A tryptophan flanked by arginines marks the binding site on this target, an SRPBCC family protein from Paracoccaceae. It sits on a strand, and nonpolar and basic residues on helices form much of the remaining site.

Target sequence: MRIETTRDFQRPRARVLAAFRDPGRFSEVMQKFGIASRLAHTQPVPRWDCAVTWRNEPRQFTARLEEVTENEAMHLDVASTLASAGIALDFYDLPDGGCRVIARADVTAHTMMAKLALQSLRLVRGKAEGQLNRMIHAFGRPKV

Starting minibinder, 64 residues: DVTEEEIEQLKKDIKFAKDNGKTALQEILEDILKIILDGKDTEENQKMVMMSLLYLFTMSPADQ

The two are predicted to dock like this:
């Protein structure tokens, strides 16, 4: 499943990039969406061990964030045994001094049951794009 | 827009999941159906979409 969203910020691209590079911001955003996260290491790229609780069972996945083109593009990899997602983030200057972030997510299911769930999630693709947009906004917004 | 054929296929997939004891899959599919039939972009529906995505990444091998 492929989803795309665009978010504009009233902040320079350098400030938006700095927010996305901050491992503390990642943890803050995950917490807002009900995801426990722990920064495992920062080399060669930042990696988080993530968990959610479902029916009193912790379920785990990993996330890795790589700046694939310096000051221009990042890639977030999310992986579990059942599914993976690649999220391409492109950062653009706006003429007014703001920043545009374009997020493109590609979600892949690795099992038949995950494929059925993903095919059904396609039916609400617009709402999934809305959730990705809210996450991007939470990442790039000014901090106190 | 979701078609009537897509809704009917989703209902068949829910029955398949129920009949085969795939509880996590059944719950995800039922949540998706509820979102489609409600048709509103409420905070509740937004959380349900997020939880459905998270369930996909966190289903155990035993849920398959």
């Amino acid at each position: 499943m492929r989803i795309e969203t665009t978010r504009d910020f009233q902040r320079p691209r350098a400030r938006v990039l700095a927010a996305f590079r901050d491992p503390g911001r990642f943890s803050e955003v995950m917490q807002k969406f009900g995801i426990a996260s722990r920064l495992a290491h920062t080399q060669p790229v930042p990696r988080w061990d993530c968990a959610v609780t479902w029916r009193n069972e912790p379920r785990q996945f990993t996330a890795r964030l790589e700046e694939v083109t310096e000051n221009e593009a990042m890639h977030l990899d999310v992986a579990s045994t059942l599914a993976s997602a690649g999220i391409a983030l492109d950062f653009y200057d706006l003429p007014d001094g703001g920043c545009r972030v374009i997020a493109r997510a590609d979600v892949t299911a690795h099992t038949m049951m995950a494929k059925l769930a993903l095919q059904s999630l396609r039916l609400v693709r617009g709402k999934a794009e809305g959730q990705l947009n809210r996450m991007i906004h939470a990442f790039g917004r000014p901090k106190v | 827009d979701v078609t009537e054929e897509e809704i009917e296929q989703l209902k068949k997939d829910i029955k398949f999941a129920k009949d085969n004891g795939k509880t996590a899959l059944q719950e995800i599919l039922e949540d998706i159906l509820k979102i489609i039939l409600d048709g509103k972009d409420t905070e509740e529906n937004q959380k349900m979409v997020m939880m459905s995505l998270l369930y996909l990444f966190t289903m155990s091998p035993a849920d398959q």

All structures and binding outcomes here are computed, not measured. Substitutions always refer to the binder, and each candidate is built from the current lead, the best design so far.

## Candidate 1: I36G, Q46L

Binder Ile36, in helix 2, rests on target Leu123 and Val124; binder Gln46, in helix 3, hydrogen-bonds to target Gln131 and Arg134. Is I36G with Q46L beneficial, detrimental or neutral?

Result: Predicted to be detrimental, so the starting design stays. Gly36 has no steady contact, and Leu46 meets target Lys127 and Gln131 but loses Arg134. Either loss could contribute.

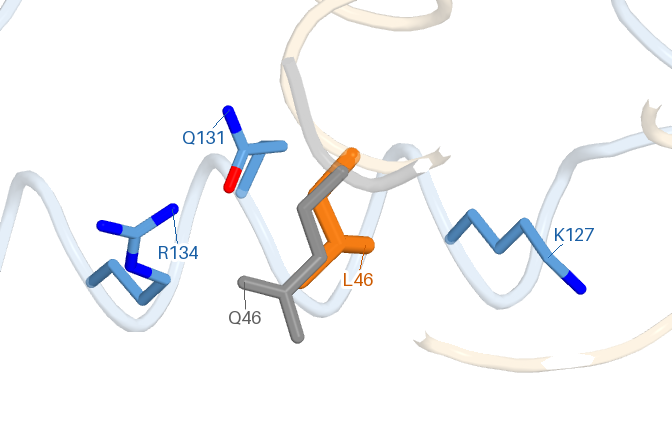
Q46L with target Lys127, Gln131 and Arg134; close-ups show the old side chain gray, the new one orange and target residues blue. Here and below, any dashes link polar atoms that lie close in one sampled model; the text follows the consensus of the predictions, so the two can differ.

## Candidate 2: I32T, L56M

Binder Ile32, in helix 2, touches target Ser120 and Leu121; binder Leu56, in helix 3, touches target Ala114, Ala117, Leu118 and Leu121. How does I32T with L56M compare with the current lead?

Result: It probably outperforms it, and both substitutions carry forward. Thr32 meets target Ser120 and Val124, while Met56 keeps the old partners except Leu121, which binder Ile28 picks up. The helices may fit together better, though neither substitution can be credited alone.

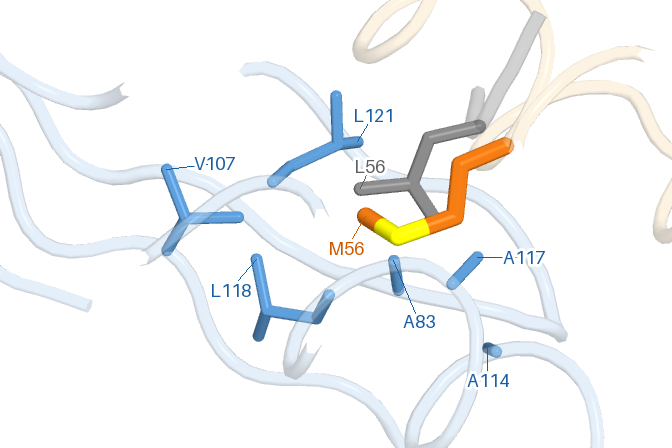
L56M among target Ala114, Ala117, Leu118 and Leu121.

## Candidate 3: M50V, Y55R

In binder helix 3, Met50 contacts target Gln131, while Tyr55 lies against target Val52 and Trp54 and hydrogen-bonds to the Thr53 backbone. Is binding preserved, improved or reduced following M50V and Y55R?

Result: Improved, by prediction, and this becomes the current lead. Val50 adds target Ala128, and binder Arg55 retains only Trp54. A compact valine may suit the target helix, but the two effects are not separated.

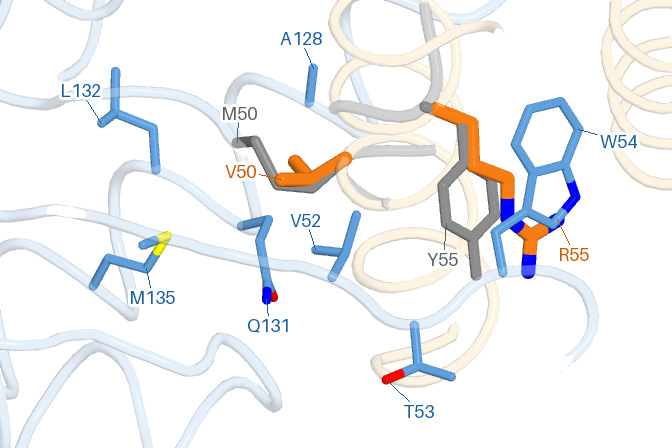
Y55R and M50V with target Val52, Trp54, Ala128 and Gln131.

## Candidate 4: L53I, L54D

In binder helix 3, Leu53 touches target Met1 and Leu121, and Leu54 touches target Ile35, Val52 and Phe61. Which label fits L53I with L54D: beneficial, detrimental or neutral?

Result: Detrimental in the model, and the pair is dropped. Both new residues only graze the target. Placing a carboxylate among nonpolar side chains is probably costly, and isoleucine's branching may also fit poorly.

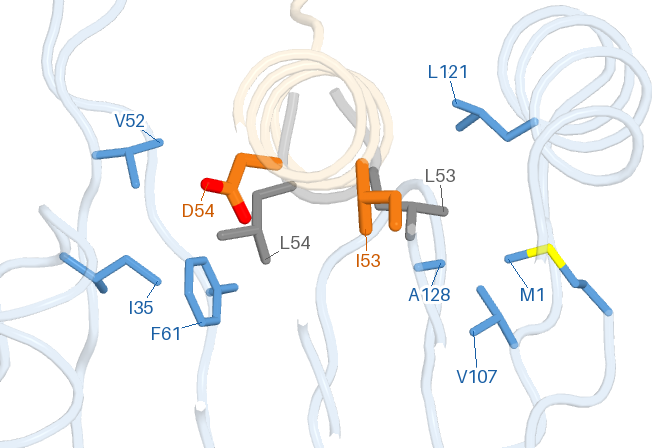
L53I and L54D with target Met1, Ile35, Val52, Phe61 and Leu121.

## Candidate 5: A24D

Binder Ala24, in helix 2, sits against target Trp54. How does A24D fare against the current lead?

Result: It probably does better, and takes over as the current lead. Asp24 keeps the tryptophan contact and forms salt bridges with target Arg55 and Arg59. This lone substitution likely helps by setting a negative charge beside two positive ones.

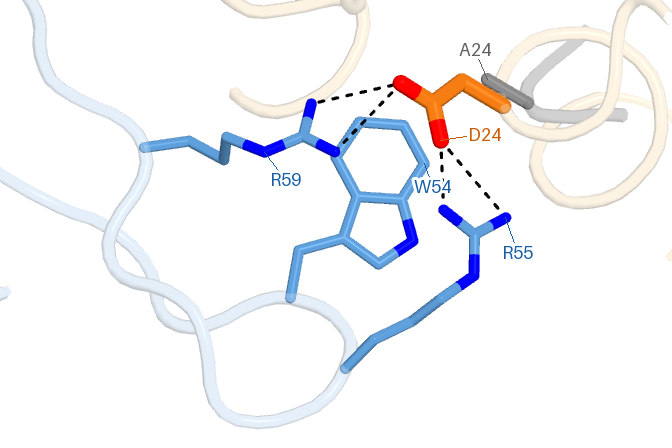
A24D with target Trp54, Arg55 and Arg59.

## Candidate 6: I28V, K40G

Binder Ile28, in helix 2, contacts target Trp54 and Ala117; binder Lys40, in a loop, brushes target Lys127. Do I28V and K40G preserve, improve or reduce binding?

Result: Predicted binding is reduced, and neither is kept. Val28 holds Ala117 but loses Trp54, while Gly40 still brushes Lys127. Valine may be too short to reach the ring, though a looser loop could also matter.

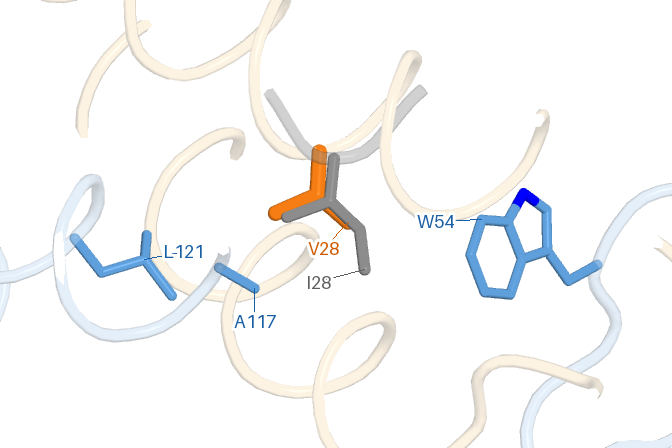
I28V with target Trp54, Ala117 and Leu121.

## Candidate 7: I36S, R55A

Binder Ile36 covers target Leu123 and Val124, and binder Arg55 leans on target Trp54. Is I36S with R55A beneficial, detrimental or neutral?

Result: Predicted to be neutral, so the current lead stays. Ser36 only skims its partners, and Ala55 still reaches Trp54. Binder Ile35 picks up target Val124, perhaps compensating.

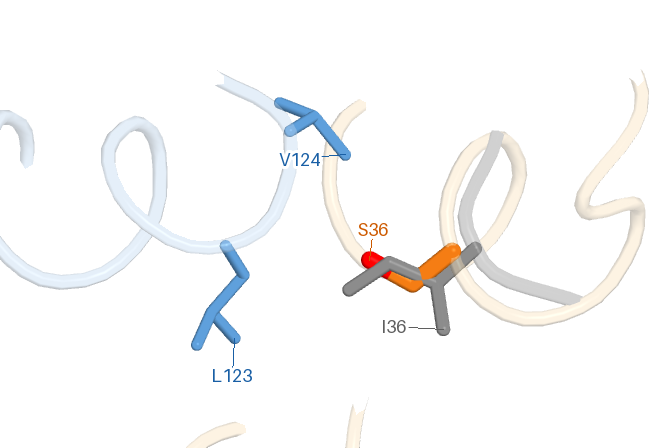
I36S beside target Leu123 and Val124.

## Candidate 8: V49A, R55K

In binder helix 3, Val49 meets target Val124, Lys127 and Ala128, and Arg55 meets target Trp54. How does V49A with R55K compare with the current lead?

Result: It probably matches it, and is not carried forward. Both new residues keep the same partners, suggesting that alanine is large enough at position 49.

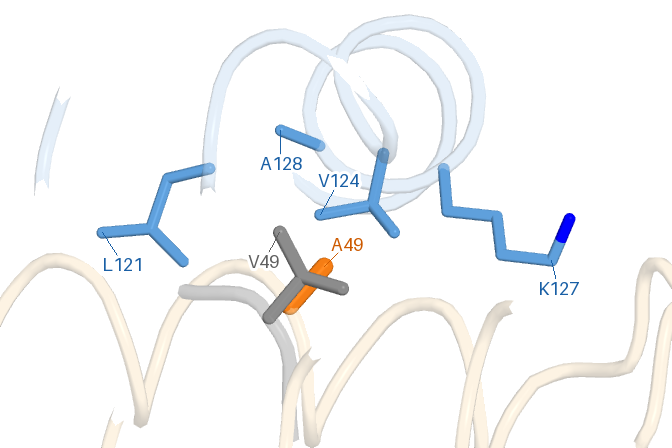
V49A with target Val124, Lys127 and Ala128.

## Candidate 9: K22M, M51I

Binder Lys22, in a loop, touches target Met113; binder Met51, in helix 3, touches target Val52. Is binding preserved, improved or reduced following K22M and M51I?

Result: Preserved in the model, with no change of lead. Met22 keeps Met113, while Ile51 makes only glancing contacts. Methionine plausibly stands in for the nonpolar stem of lysine.

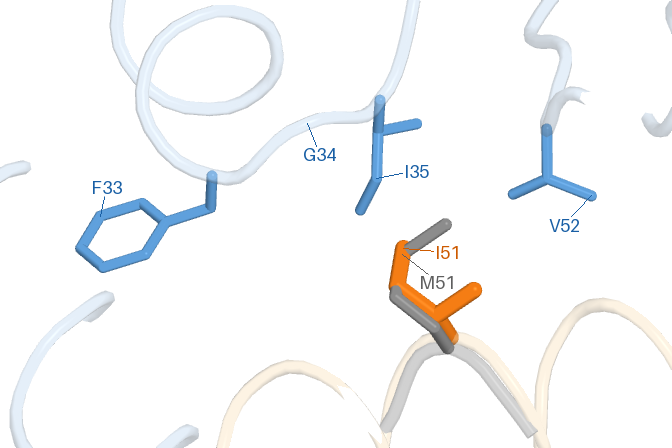
M51I near target Phe33, Gly34, Ile35 and Val52.

## Candidate 10: Q46S, S52Q

In binder helix 3, Gln46 lies along target Lys127, Gly130 and Gln131 and hydrogen-bonds to Arg134, while Ser52 touches target Leu121. Is Q46S with S52Q beneficial, detrimental or neutral?

Result: Neutral, as computed, and neither is kept. Ser46 retains only Lys127, and Gln52 stays on Leu121. The hydrogen bond to Arg134 appears dispensable here.

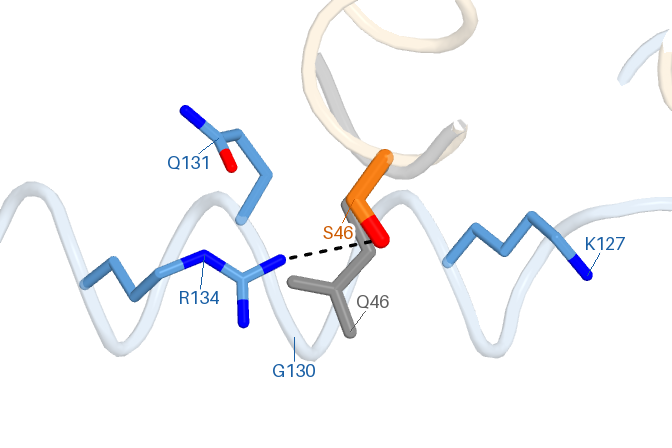
Q46S with target Lys127, Gly130, Gln131 and Arg134.

## Candidate 11: L10F, E43Q

Binder Leu10, in helix 1, grazes target Ser120; binder Glu43, in helix 3, meets target Arg134 through packing and a backbone hydrogen bond. How does L10F with E43Q fare?

Result: It probably underperforms the current lead, which stays. Phe10 contacts target Ser120 and Leu123, and Gln43 keeps both links to Arg134. These contacts do not explain the drop, though the bulky ring might disturb packing elsewhere.

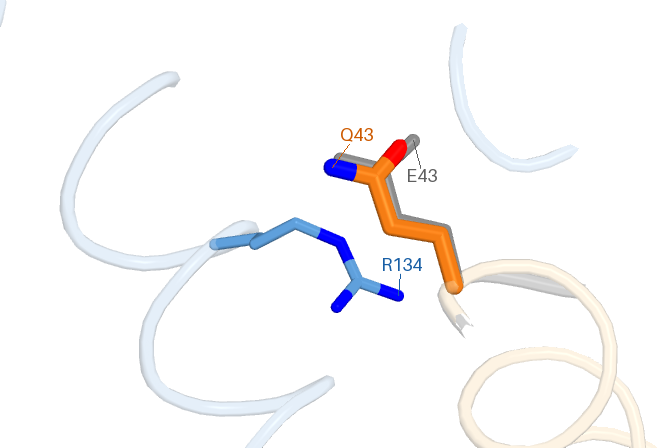
E43Q beside target Arg134.

## Candidate 12: N45E, Q46M

In binder helix 3, Asn45 touches target Lys127, and Gln46 reaches from that lysine to target Arg134. Do N45E and Q46M preserve, improve or reduce binding?

Result: Binding is expected to be preserved, and the current lead stands. Glu45 forms a salt bridge with Lys127, while Met46 loses Arg134. Gain and loss may cancel, or both may be small.

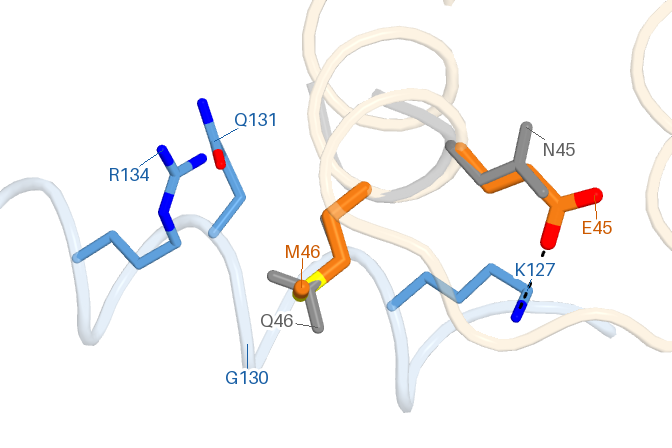
Q46M and N45E with target Lys127, Gly130, Gln131 and Arg134.

## Candidate 13: L29G, R55Q

Binder Leu29, in helix 2, lightly touches target Leu116, Ala117 and Ser120; binder Arg55 rests on target Trp54. Which label fits L29G with R55Q: beneficial, detrimental or neutral?

Result: Neutral by prediction, and the pair is set aside. Gly29 skims Ser120, and Gln55 stays on Trp54, adding a hydrogen bond. Position 29 probably has little interface to lose.

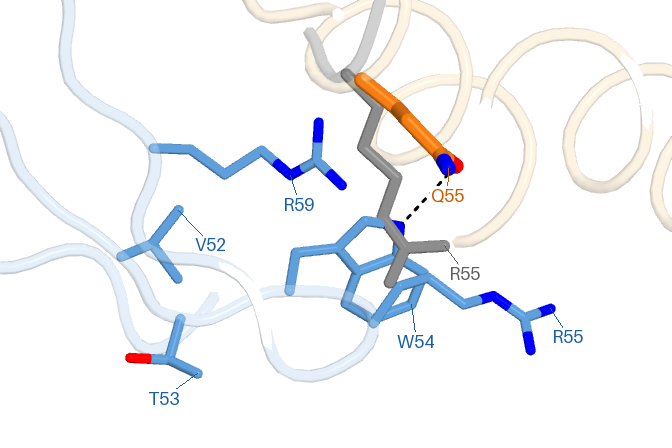
R55Q with target Trp54, Arg55 and Arg59.

## Candidate 14: E6A

Binder Glu6, in helix 1, lies against target Leu123. How does E6A compare with the current lead?

Result: It probably performs equally and is not adopted. Ala6 keeps the contact, so the carboxylate seems to add little beside this nonpolar partner.

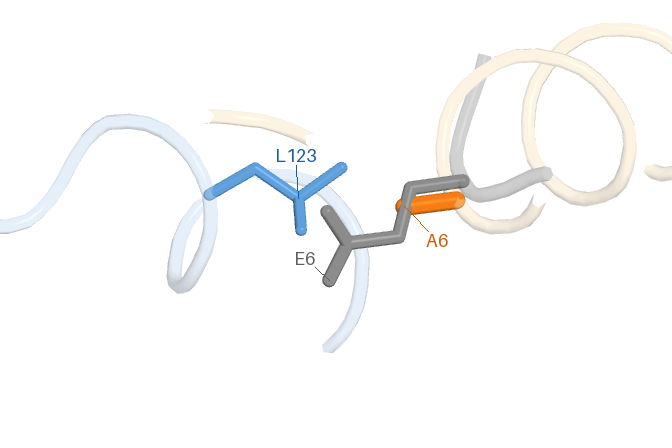
E6A beside target Leu123.

## Candidate 15: F16Y, D24W

Binder Phe16, in helix 1, contacts target Met113 and Leu116; binder Asp24 touches target Trp54 and pairs with target Arg55 and Arg59. Is binding preserved, improved or reduced following F16Y and D24W?

Result: Predicted binding is greatly reduced, and both are discarded. Trp24 loses the salt bridges and lies instead on target Met113, Ala114 and Ala117, while Tyr16 hardly reaches Leu116. Lost charge pairing is a likely cause, consistent with candidate 5, but a hydroxyl beside a nonpolar patch may add to the cost.

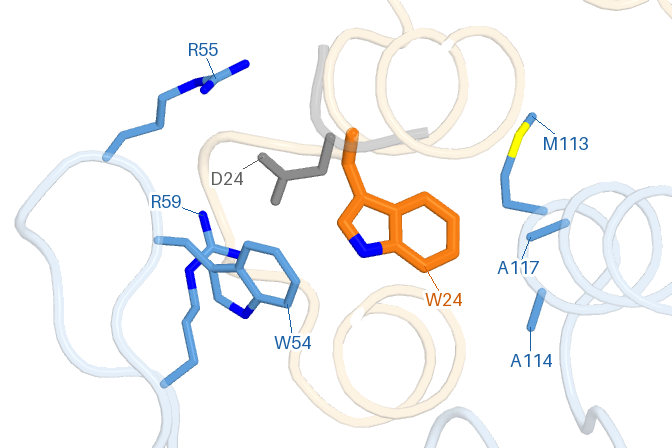
D24W with target Trp54, Arg55, Arg59, Met113, Ala114 and Ala117.

## Candidate 16: Q46N, K47S

In binder helix 3, Gln46 stretches from target Lys127 to Arg134, and Lys47 brushes target Phe33, Gly34, Gln131 and Arg134. Is Q46N with K47S beneficial, detrimental or neutral?

Result: Modelled as neutral, leaving the current lead in place. Asn46 keeps only Gln131, and Ser47 makes no lasting contact. This edge of the interface seems to tolerate shorter side chains.

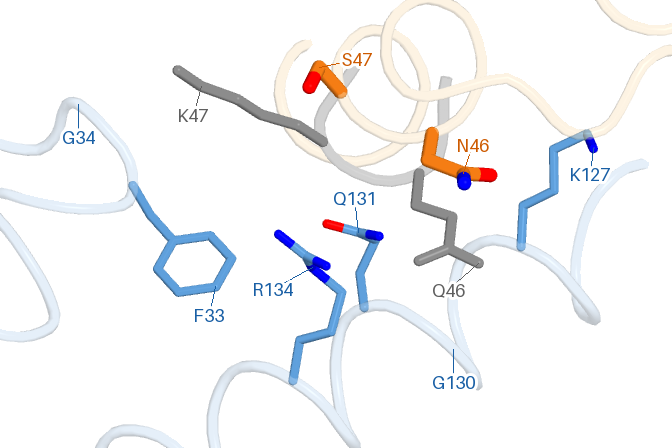
Q46N and K47S with target Phe33, Lys127, Gln131 and Arg134.

## Candidate 17: E43R, M59Q

Binder Glu43 adjoins target Arg134; binder Met59, in a loop, touches target Trp54, Leu82, Met113 and Ala114. How does E43R with M59Q fare?

Result: It probably matches the current lead and does not replace it. Arg43 keeps the backbone hydrogen bond despite facing a like charge, and Gln59 retains Trp54 and Met113. New contacts from binder Gln64 to target Thr111 and Met113 may offset any cost.

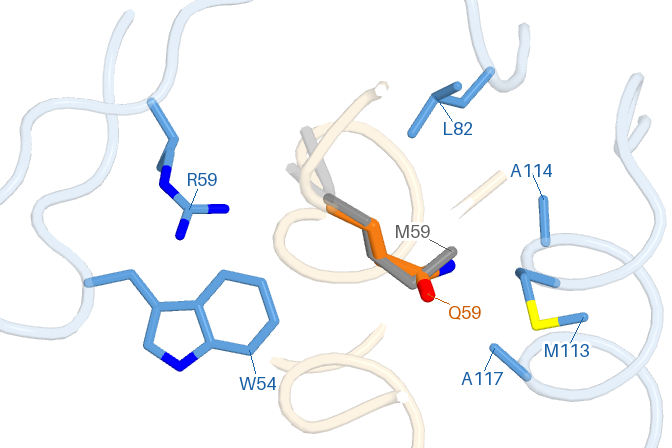
M59Q with target Trp54, Leu82, Met113 and Ala114.

## What this target wants from a binder

The best design overall is candidate 5, which carries A24D, I32T, M50V, Y55R and L56M and is predicted to be far better than the start.

Final sequence: DVTEEEIEQLKKDIKFAKDNGKTDLQEILEDTLKIILDGKDTEENQKMVVMSLLRMFTMSPADQ

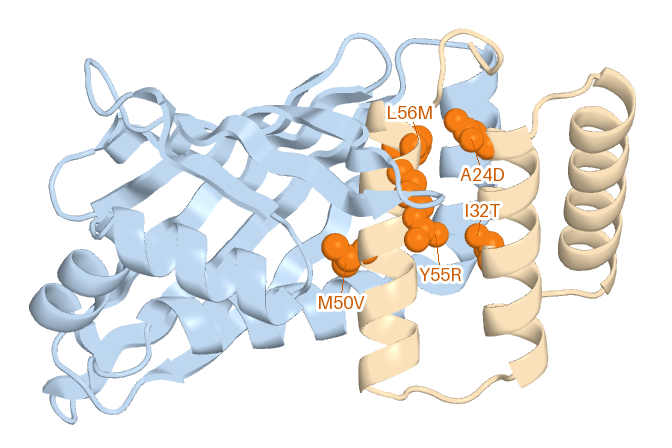
The final complex, with the target pale blue, the binder pale orange and side chains that differ from the start as orange spheres.

The predictions most clearly favor aspartate at binder position 24, paired with target Arg55 and Arg59. On the evidence of paired substitutions, they also favor nonpolar binder residues that reach their partners: Phe16 on target Met113 and Leu116, Ile28 on target Trp54, Leu53 on target Met1 and Leu121, and Leu54 on target Ile35, Val52 and Phe61. Binder Thr32 with Met56, and Val50 with Arg55, are favored as pairs. Binder Phe57 nestles among target Val78, Ala83, Ala85 and Val107, but is never varied.

There is more freedom at binder positions 6 and 49, which accept alanine, at 46, which accepts serine, methionine or asparagine, and at 55, which accepts alanine, lysine or glutamine.

The predictions weigh most heavily against a binder with Trp24 and Tyr16. They also disfavor Asp54 with Ile53 in the nonpolar center of the interface, the shortened Val28 with Gly40, Gly36 with Leu46, and Phe10 with Gln43.